Side-chain chemistry at an antibody interface with acylphosphatase

A protein surface made largely of β-strands poses a mixed chemical problem: its aliphatic side chains favor burial, while the backbone groups and charges among them need partners to replace water. The site considered here, on acylphosphatase from a Chloroflexota bacterium, combines such strands with neighboring helix and loop residues. All structures and outcomes are computational predictions, and nothing has been measured.

Target sequence: MKIVSILINGKVQGVGFRAFVLGCANSRGLIGWVKNLRDGRVNIVAGGSEHDLDVFLAAVKSGPPGSKVNHIIVDEVQYDERLNNGLQNFVVVGR

Starting antibody Fv: VH: EVQLVESGGGLVQPGGSLRLSCAASGFLVSRYAISWVRQAPGKGLEWVASISLDGSSTDYADSVKGRFTISADTSKNTAYLQMNSLRAEDTAVYYCARSYSLGSPFTLWGQGTLVTVSS VL: DIQMTQSPSSLSASVGDRVTITCRASQDIRYGLAWYQQKPGKAPKLLIYSADYPRSGVPSRFSGSGSGTDFTLTISSLQPEDFATYYCQQDDKKPPTFGQGTKVEIK

Predicted complex (target, then binder):
């Protein structure tokens, strides 16, 4: 299982972005989470196969209608607290 | 192994041309943005050009517009920088670099190739 | 173009020192700032992205902070392998622009 941390800038809060991400992750069977950051960015952590993560990332780059992804960075990580403490699904974190 | 390898640098006279290559391995150039960033001897970093195949987009620094052309060949997994009408101020180490999209930070860099423009 | 000004241009420090490098943008770039480390004869390496996110594998002694126009890279306890030149780069507006660099040398 590969784990990635994704940071997204743009018009990505208040536009249904996290719900969109949840749908994309569920369709690929990914585990992880998405949250809004206080500064207007969105952070995603996702775990799954390399192929499923590639399909997921392509969808996230497009975003839902009304959003604008200005830039995105993906970082492969070895540890995430939620995933390593037994998270088995994909969840939206916070409000 | 994920890497970028530049080639094609060398010595050229003012007004001459060179073509730089940036060969990628371990990932598909079609999925990323590829940029050229140069560094004159003893100086800082200067962005030169970028290409994104996802968005069919290229962009250039004002100092090289009309003289340099960035391109990519997905069948060879390689990006190119065609440099024409070279000037002494183009002398630098040229790095290729990868980012996840245009305007994003450079997450992977090649080793660089030296271009010297001198009489 | 957005001008990026680093301070200081160079510094000398001892192993174990806390080192602080600043970067000022000529316009508001929000959090669109990256920090790179470059050793002689080598390509730059991305250390910090989006002002304060460390790249995976970057030692915890490296941290970034700031937003808007004023940004800081901090090395909490300098190590022998940290003697290098550090560059900031804004990625909020076209074209991407770099600071002039800060050389960190052994005292």
């Amino acid at each position: 299982m590969k784990i990635v941390s994704i940071l997204i800038n743009g018009k990505v809060q208040g536009v249904g972005f996290r719900a969109f991400v949840l749908g994309c992750a569920n369709s690929r069977g990914l585990i992880g989470w998405v949250k809004n950051l206080r500064d207007g960015r969105v952070n995603i952590v996702a775990g799954g196969s390399e192929h499923d993560l590639d399909v997921f990332l392509a969808a996230v780059k497009s975003g839902p209608p009304g959003s604008k992804v200005n830039h995105i960075i993906v970082d492969e990580v070895q540890y995430d607290e939620r995933l390593n403490n037994g998270l088995q699904n994909f969840v939206v974190v916070g409000r | 192994e994920v890497q970028l390898v530049e080639s094609g640098g060398g010595l050229v006279q003012p007004g001459g041309s060179l073509r730089l290559s940036c060969a990628a391995s371990g990932f598909l150039v079609s999925r990323y943005a590829i940029s050229w960033v140069r560094q004159a001897p003893g100086k800082g970093l200067e962005w030169v050009a970028s290409i994104s195949l996802d968005g069919s987009s290229t962009d250039y620094a004002d100092s090289v517009k009309g003289r340099f052309t960035i391109s990519a060949d997905t069948s060879k997994n390689t990006a190119y920088l065609q440099m024409n009408s070279l000037r002494a101020e183009d002398t630098a180490v040229y790095y290729c670099a990868r980012s996840y999209s245009l305007g994003s930070p450079f997450t992977l860099w090649g080793q660089g190739t030296l271009v010297t423009v001198s009489s | 173009d957005i001008q990026m000004t680093q301070s200081p241009s160079s510094l000398s420090a001892s192993v174990g020192d806390r080192v602080t490098i600043t970067c000022r943008a000529s316009q508001d770039i929000r959090y669109g700032l990256a920090w790179y480390q470059q050793k002689p004869g080598k390509a730059p390496k991305l250390l910090i992205y989006s002002a304060d996110y460390p790249r995976s594998g970057v030692p915890s002694r490296f941290s970034g902070s700031g937003s808007g126009t004023d940004f800081t890279l901090t090395i909490s306890s300098l190590q022998p392998e940290d003697f290098a030149t550090y560059y900031c780069q804004q990625d909020d507006k076209k074209p991407p622009t770099f600071g002039q660099g800060t050389k960190v040398e052994i005292k």

Binder residues are marked HC (heavy chain) or LC (light chain), and unmarked residues belong to the target. Numbering is sequential along each chain. Initially, HC CDR3 lies against I72, I73 and V74, while LC CDR2 covers L7 and L37 and forms salt bridges with R41 and D75. Each mutant derives from the running best and is compared with it.

1. With HC G103→N and LC Y53→S, the predicted effect is strongly negative. HC G103 only grazes H71, whereas LC Y53 rests on L7, L37 and R41. The mutant has no reliable pose. Serine plausibly leaves the leucines uncovered, although the substitutions cannot be separated.

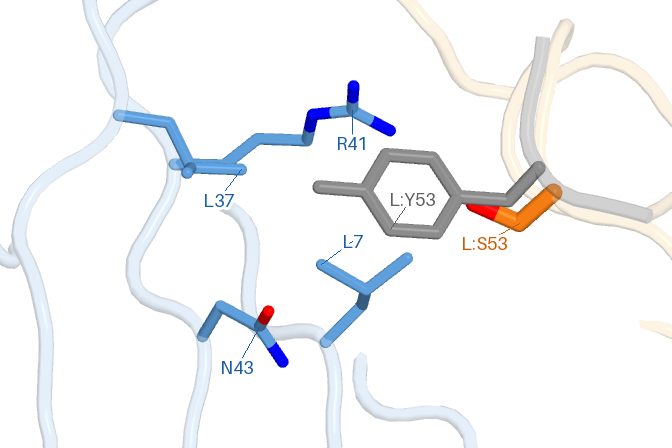
LC Y53→S near L7, L37, R41 and N43, with the old side chain gray, the new one orange and target residues blue. Only one of the repeated predictions is pictured each time, with dashes for its possible hydrogen bonds; a bond that most other predictions lack is treated as absent in the text.

2. HC G103→R with LC Y53→F is predicted to improve binding. HC R103 hydrogen-bonds to the N70 backbone and, through its own backbone, to H71. LC F53 still covers L7 and L37, exchanging R41 for N43, which suggests that a ring suffices without the hydroxyl. Elsewhere, salt bridges form from HC R31 to D54 and HC R98 to E76, while backbone hydrogen bonds to K61 disappear. The pair enters the running best together.

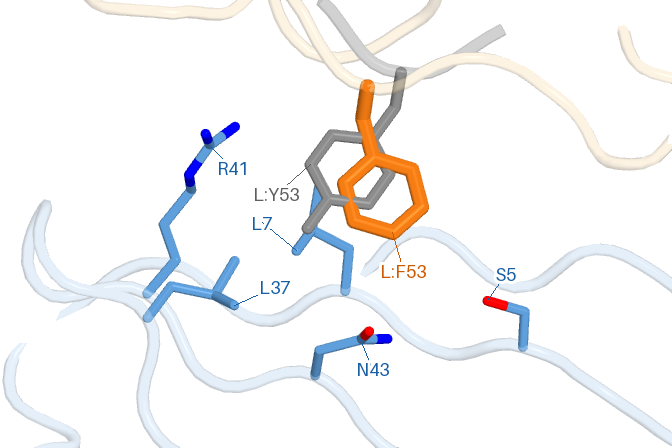
LC Y53→F beside S5, L7, L37, R41 and N43.

3. For HC Y32→K and HC T107→N, predicted affinity is much higher. A tyrosine that scarcely reaches K2 and E76 becomes a lysine bridging E50 and E76, and simple contact with D75 becomes a hydrogen bond from HC N107. HC Y100 also leaves I72, settles on V4 and L57, and hydrogen-bonds to D54. Better pairing with the carboxylates probably contributes, though neither substitution is isolated. Both are carried forward.

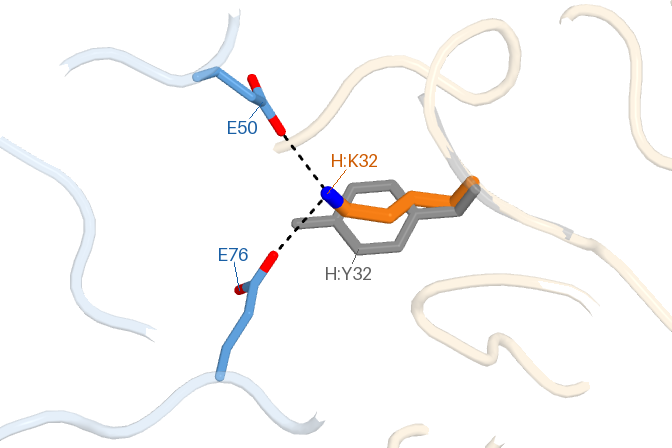
HC Y32→K with E50 and E76, the old binder laid onto the new pose.

4. The mutant bearing HC Y100→I and HC S104→F is far inferior by the score. HC Y100 spans V4, L57, V74 and E76 and bonds to D54, while HC S104 bonds to the V74 backbone. Isoleucine has less reach and phenylalanine no side-chain donor, so either could explain why no dependable pose emerges.

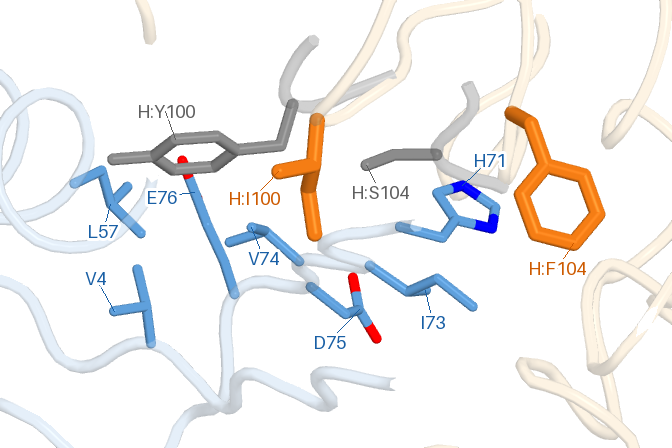
HC Y100→I and HC S104→F among V4, L57, H71, I73, V74, D75 and E76, the mutant laid onto the earlier design's pose.

5. Combining HC R31→K with LC R30→D gives lower predicted affinity. HC R31 lies against E50 and forms a salt bridge with D54, but the lysine hardly reaches either. LC D30 keeps the contact with N9 and loses N70, and HC K32 now sits near the like-charged K2. Which change matters is unclear.

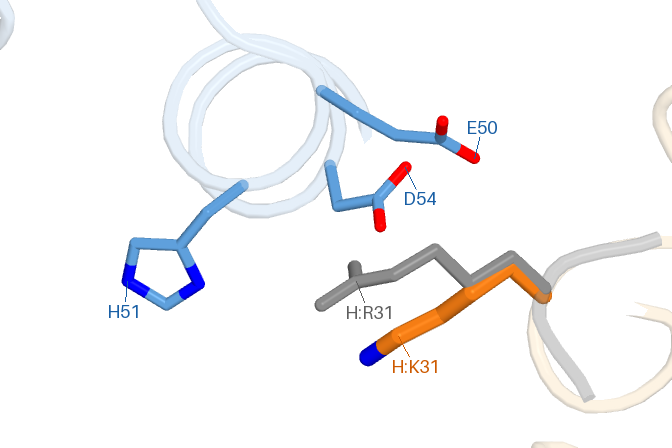
HC R31→K near E50, H51 and D54.

6. HC N107→D together with LC Y31→L is predicted to impair binding severely. The former puts a carboxylate where an amide bonds to D75, inviting repulsion. The latter removes a ring lying across N9, D39 and R41. Without a credible pose, both explanations remain conjectural.

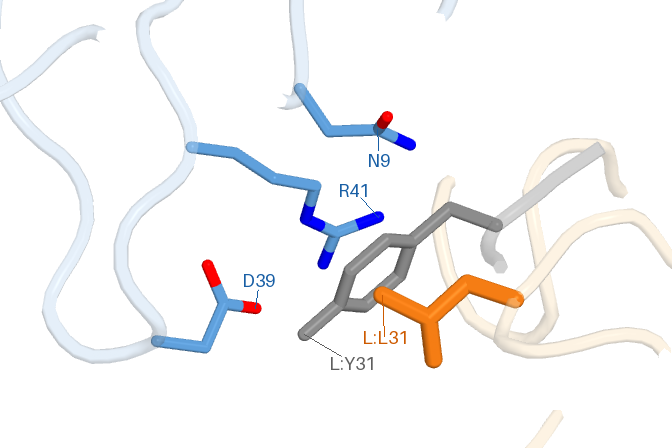
LC Y31→L beside N9, D39 and R41.

7. When HC R31→K accompanies LC R55→L, the predicted effect is sharply negative. The original arginines form salt bridges with D54 and D75, respectively, and the mutant cannot be placed with confidence. Lysine preserves the charge but leucine does not, making the loss of a partner for D75 the likelier, though unproven, cause.

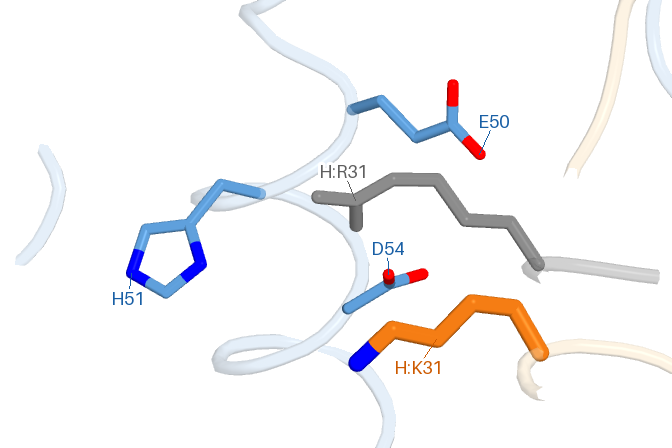
HC R31→K with E50, H51 and D54.

8. HC S104→N alone is superior by the score. Serine hydrogen-bonds to the backbone of V74, whereas asparagine engages the backbones of both I72 and V74. Its amide can donate and accept, which suits an exposed strand and apparently outweighs the lost bond from HC Y100 to D54. This mutant becomes the running best.

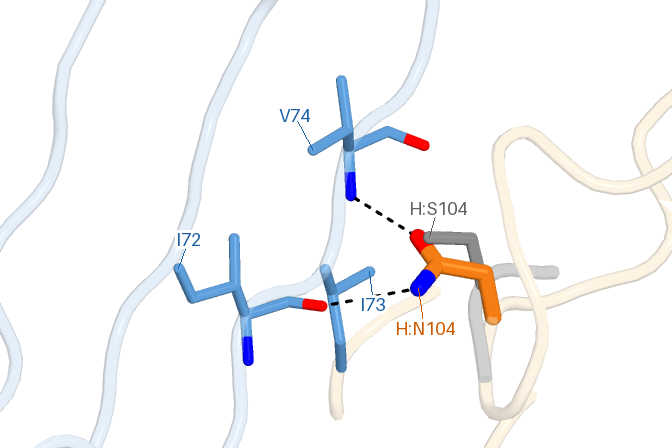
HC S104→N alongside I72, I73 and V74.

9. LC R30→H leaves predicted affinity essentially unchanged. Arginine rests against N9 and N70, while histidine hydrogen-bonds to N70, and LC S50 regains contact with I73. The exchange seems an even one, and arginine is retained.

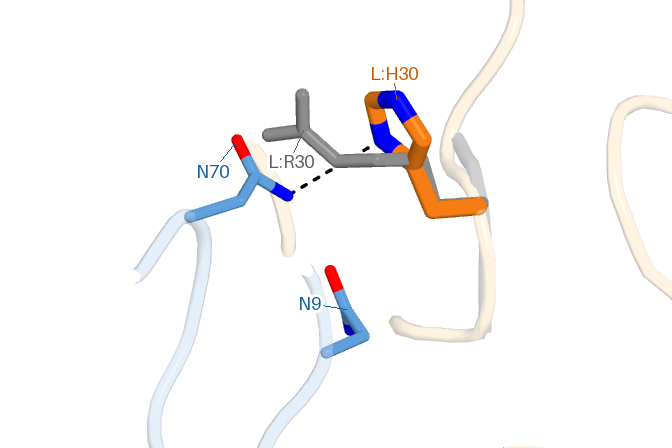
LC R30→H near N9 and N70.

10. Made alone, HC R31→K has a neutral predicted effect and is not adopted. Lysine gives up the contact with E50 but keeps the salt bridge to D54. This tolerance points toward LC R55→L as the problem in mutant 7, although the background has since changed.

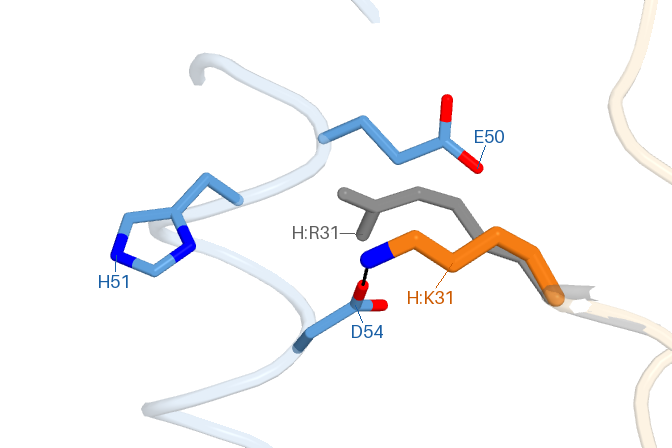
HC R31→K facing E50, H51 and D54.

11. With HC R103→Y and LC R30→K, predicted affinity is much lower. Tyrosine merely brushes H71 and I73, forfeiting the arginine's hydrogen bonds to N70 and H71, and LC D92 also loses its bond to H71. LC K30 leaves N70 and only skims N9. Since LC position 30 tolerates histidine, the HC substitution is the stronger suspect.

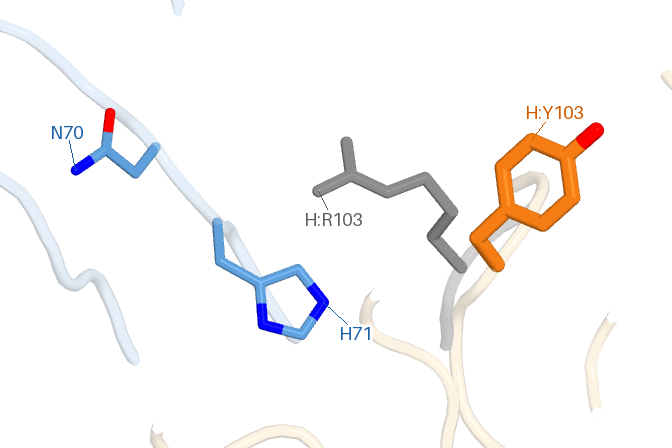
HC R103→Y beside N70 and H71.

12. The single substitution HC P105→F is predicted to impair binding greatly. Phenylalanine contacts I73 just as proline does, but the pose shifts, and hydrogen bonds from HC R103 to H71 and HC N104 to I72 are lost. The compact, rigid proline probably holds the loop in register with the strand.

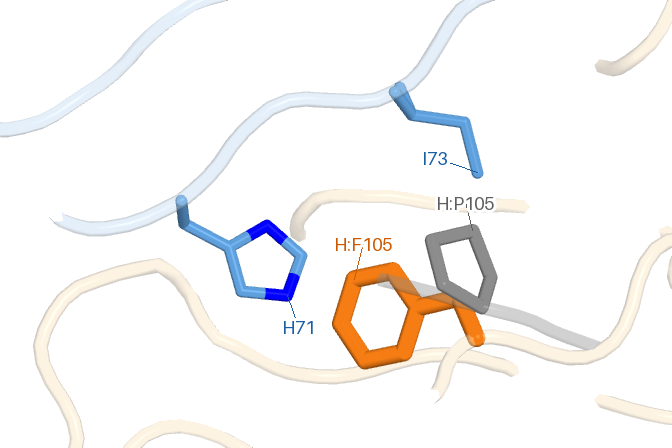
HC P105→F with H71 and I73, the old binder laid onto the new pose.

13. For HC N107→W with LC S56→T, the score is far inferior. Tryptophan lies on V74 and D75 and bonds to the V74 backbone, but the hydrogen bond to D75 is gone. HC Y100 loses V4, and LC Y49 its bond to S5. LC position 56 is only marginally in contact with V77 before and after, so the bulky indole is the more probable cause.

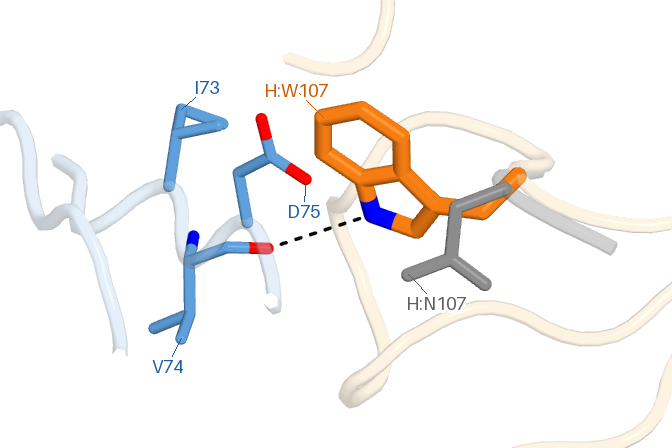
HC N107→W near I73, V74 and D75.

14. HC Y100→N paired with LC R30→K has a strongly negative predicted effect. Asparagine touches V74 and bonds to its backbone but abandons V4, L57 and E76, and HC N107 loses its bond to D75. LC K30 keeps only faint contact with N9 and N70. Together with mutant 4, this suggests that HC position 100 needs a large ring, although neither mutant isolates it.

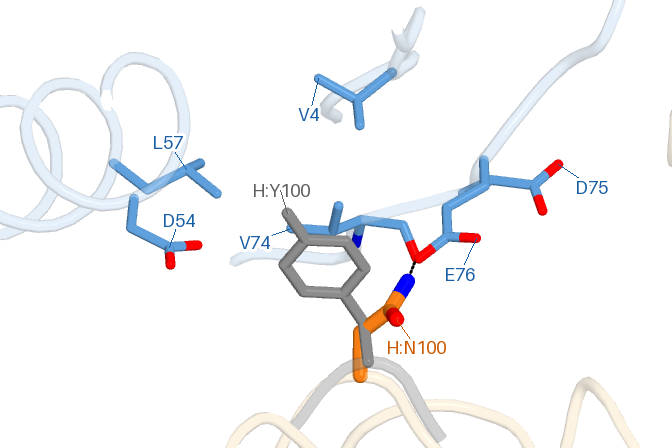
HC Y100→N among V4, D54, L57, V74, D75 and E76.

15. HC R31→K and LC R30→D, now in the HC N104 background, leave the score about level. LC D30 again contacts N9 without N70, but unlike in mutant 5, HC K31 keeps the salt bridge to D54. The pair's effect thus appears to depend on context, and the running best stands.

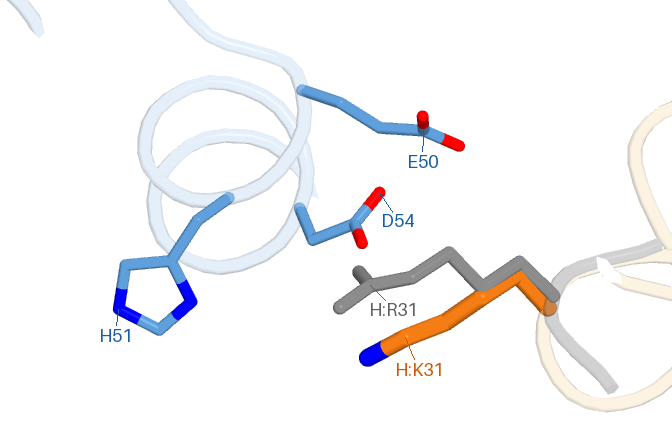
HC R31→K next to E50, H51 and D54.

16. Predicted affinity holds steady with HC R31→S. Serine replaces the contact with E50 and the salt bridge to D54 with a hydrogen bond to E50. That salt bridge therefore seems dispensable here, perhaps because it is exposed to water. Offering no gain, serine is not kept.

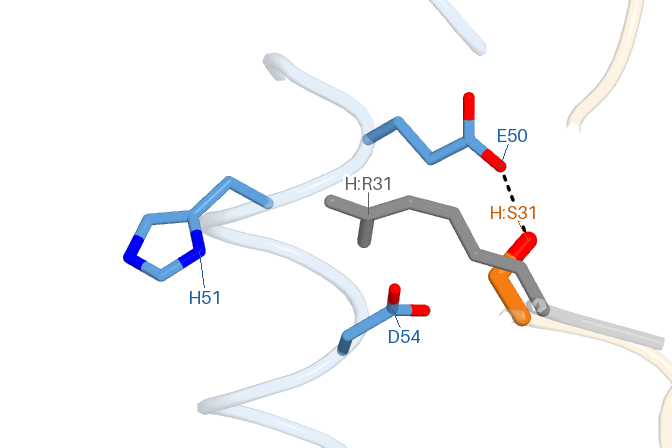
HC R31→S near E50, H51 and D54.

17. LC Y31→E on its own gives far lower predicted affinity. Tyrosine covers N9, D39 and R41, whereas glutamate barely reaches N9 and forms no salt bridge with R41. HC R103 also loses its bond to N70, and HC Y100 its contact with V4. Repulsion from D39 may contribute, but the poor result with leucine in mutant 6 is also consistent with a need for the ring itself.

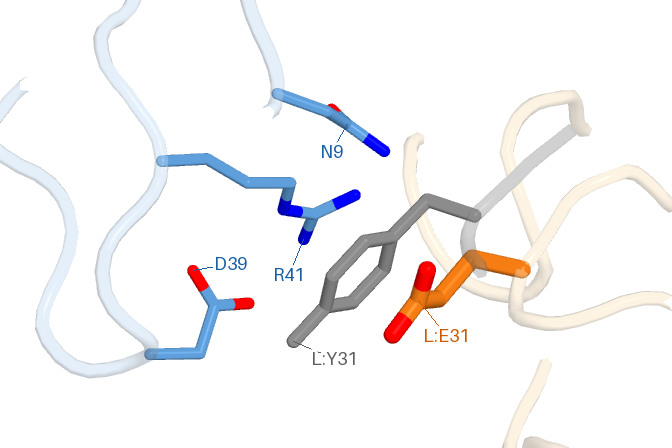
LC Y31→E beside N9, D39 and R41.

18. LC R30→G makes no appreciable difference to predicted binding. Removing the side chain ends the contact with N70 and leaves little with N9, so these contacts appear to contribute little. The running best is unchanged.

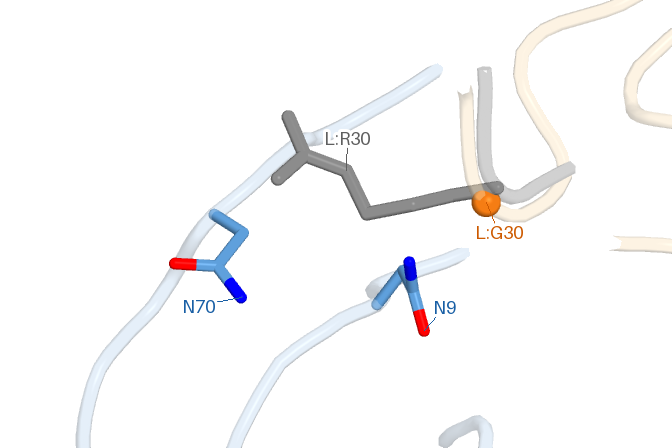
LC R30→G near N9 and N70.

The best design overall is mutant 8, which carries HC Y32→K, G103→R, S104→N and T107→N with LC Y53→F. It has a confidently modelled interface and is far superior to the start by the score.

Final sequence: VH: EVQLVESGGGLVQPGGSLRLSCAASGFLVSRKAISWVRQAPGKGLEWVASISLDGSSTDYADSVKGRFTISADTSKNTAYLQMNSLRAEDTAVYYCARSYSLRNPFNLWGQGTLVTVSS VL: DIQMTQSPSSLSASVGDRVTITCRASQDIRYGLAWYQQKPGKAPKLLIYSADFPRSGVPSRFSGSGSGTDFTLTISSLQPEDFATYYCQQDDKKPPTFGQGTKVEIK

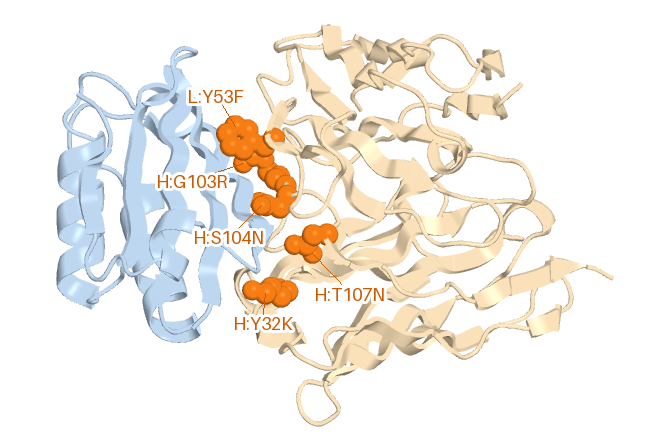
The whole final complex, with the target pale blue, the binder pale orange and side chains that differ from the start as orange spheres.

The predictions favor a binder that hydrogen-bonds along the stretch from N70 to V74, using HC R103 and the amide of HC N104, with HC P105 seated on I73. They favor aromatic rings on the neighboring patches: HC Y100 on V4, L57 and V74, LC F53 on L7 and L37, and LC Y31 across N9, D39 and R41. The acidic residues are best met by cations or donors, with HC K32 between E50 and E76, and LC R55 and HC N107 at D75, while LC D52 pairs with R41. Support is most direct for HC N104, HC P105 and LC Y31, each changed alone, whereas HC position 31 and LC position 30 accept varied side chains. The predictions disfavor bulky rings at HC positions 103 to 105 and 107, removal of the rings that cover the patches, and acidic side chains placed against D75 or at LC position 31.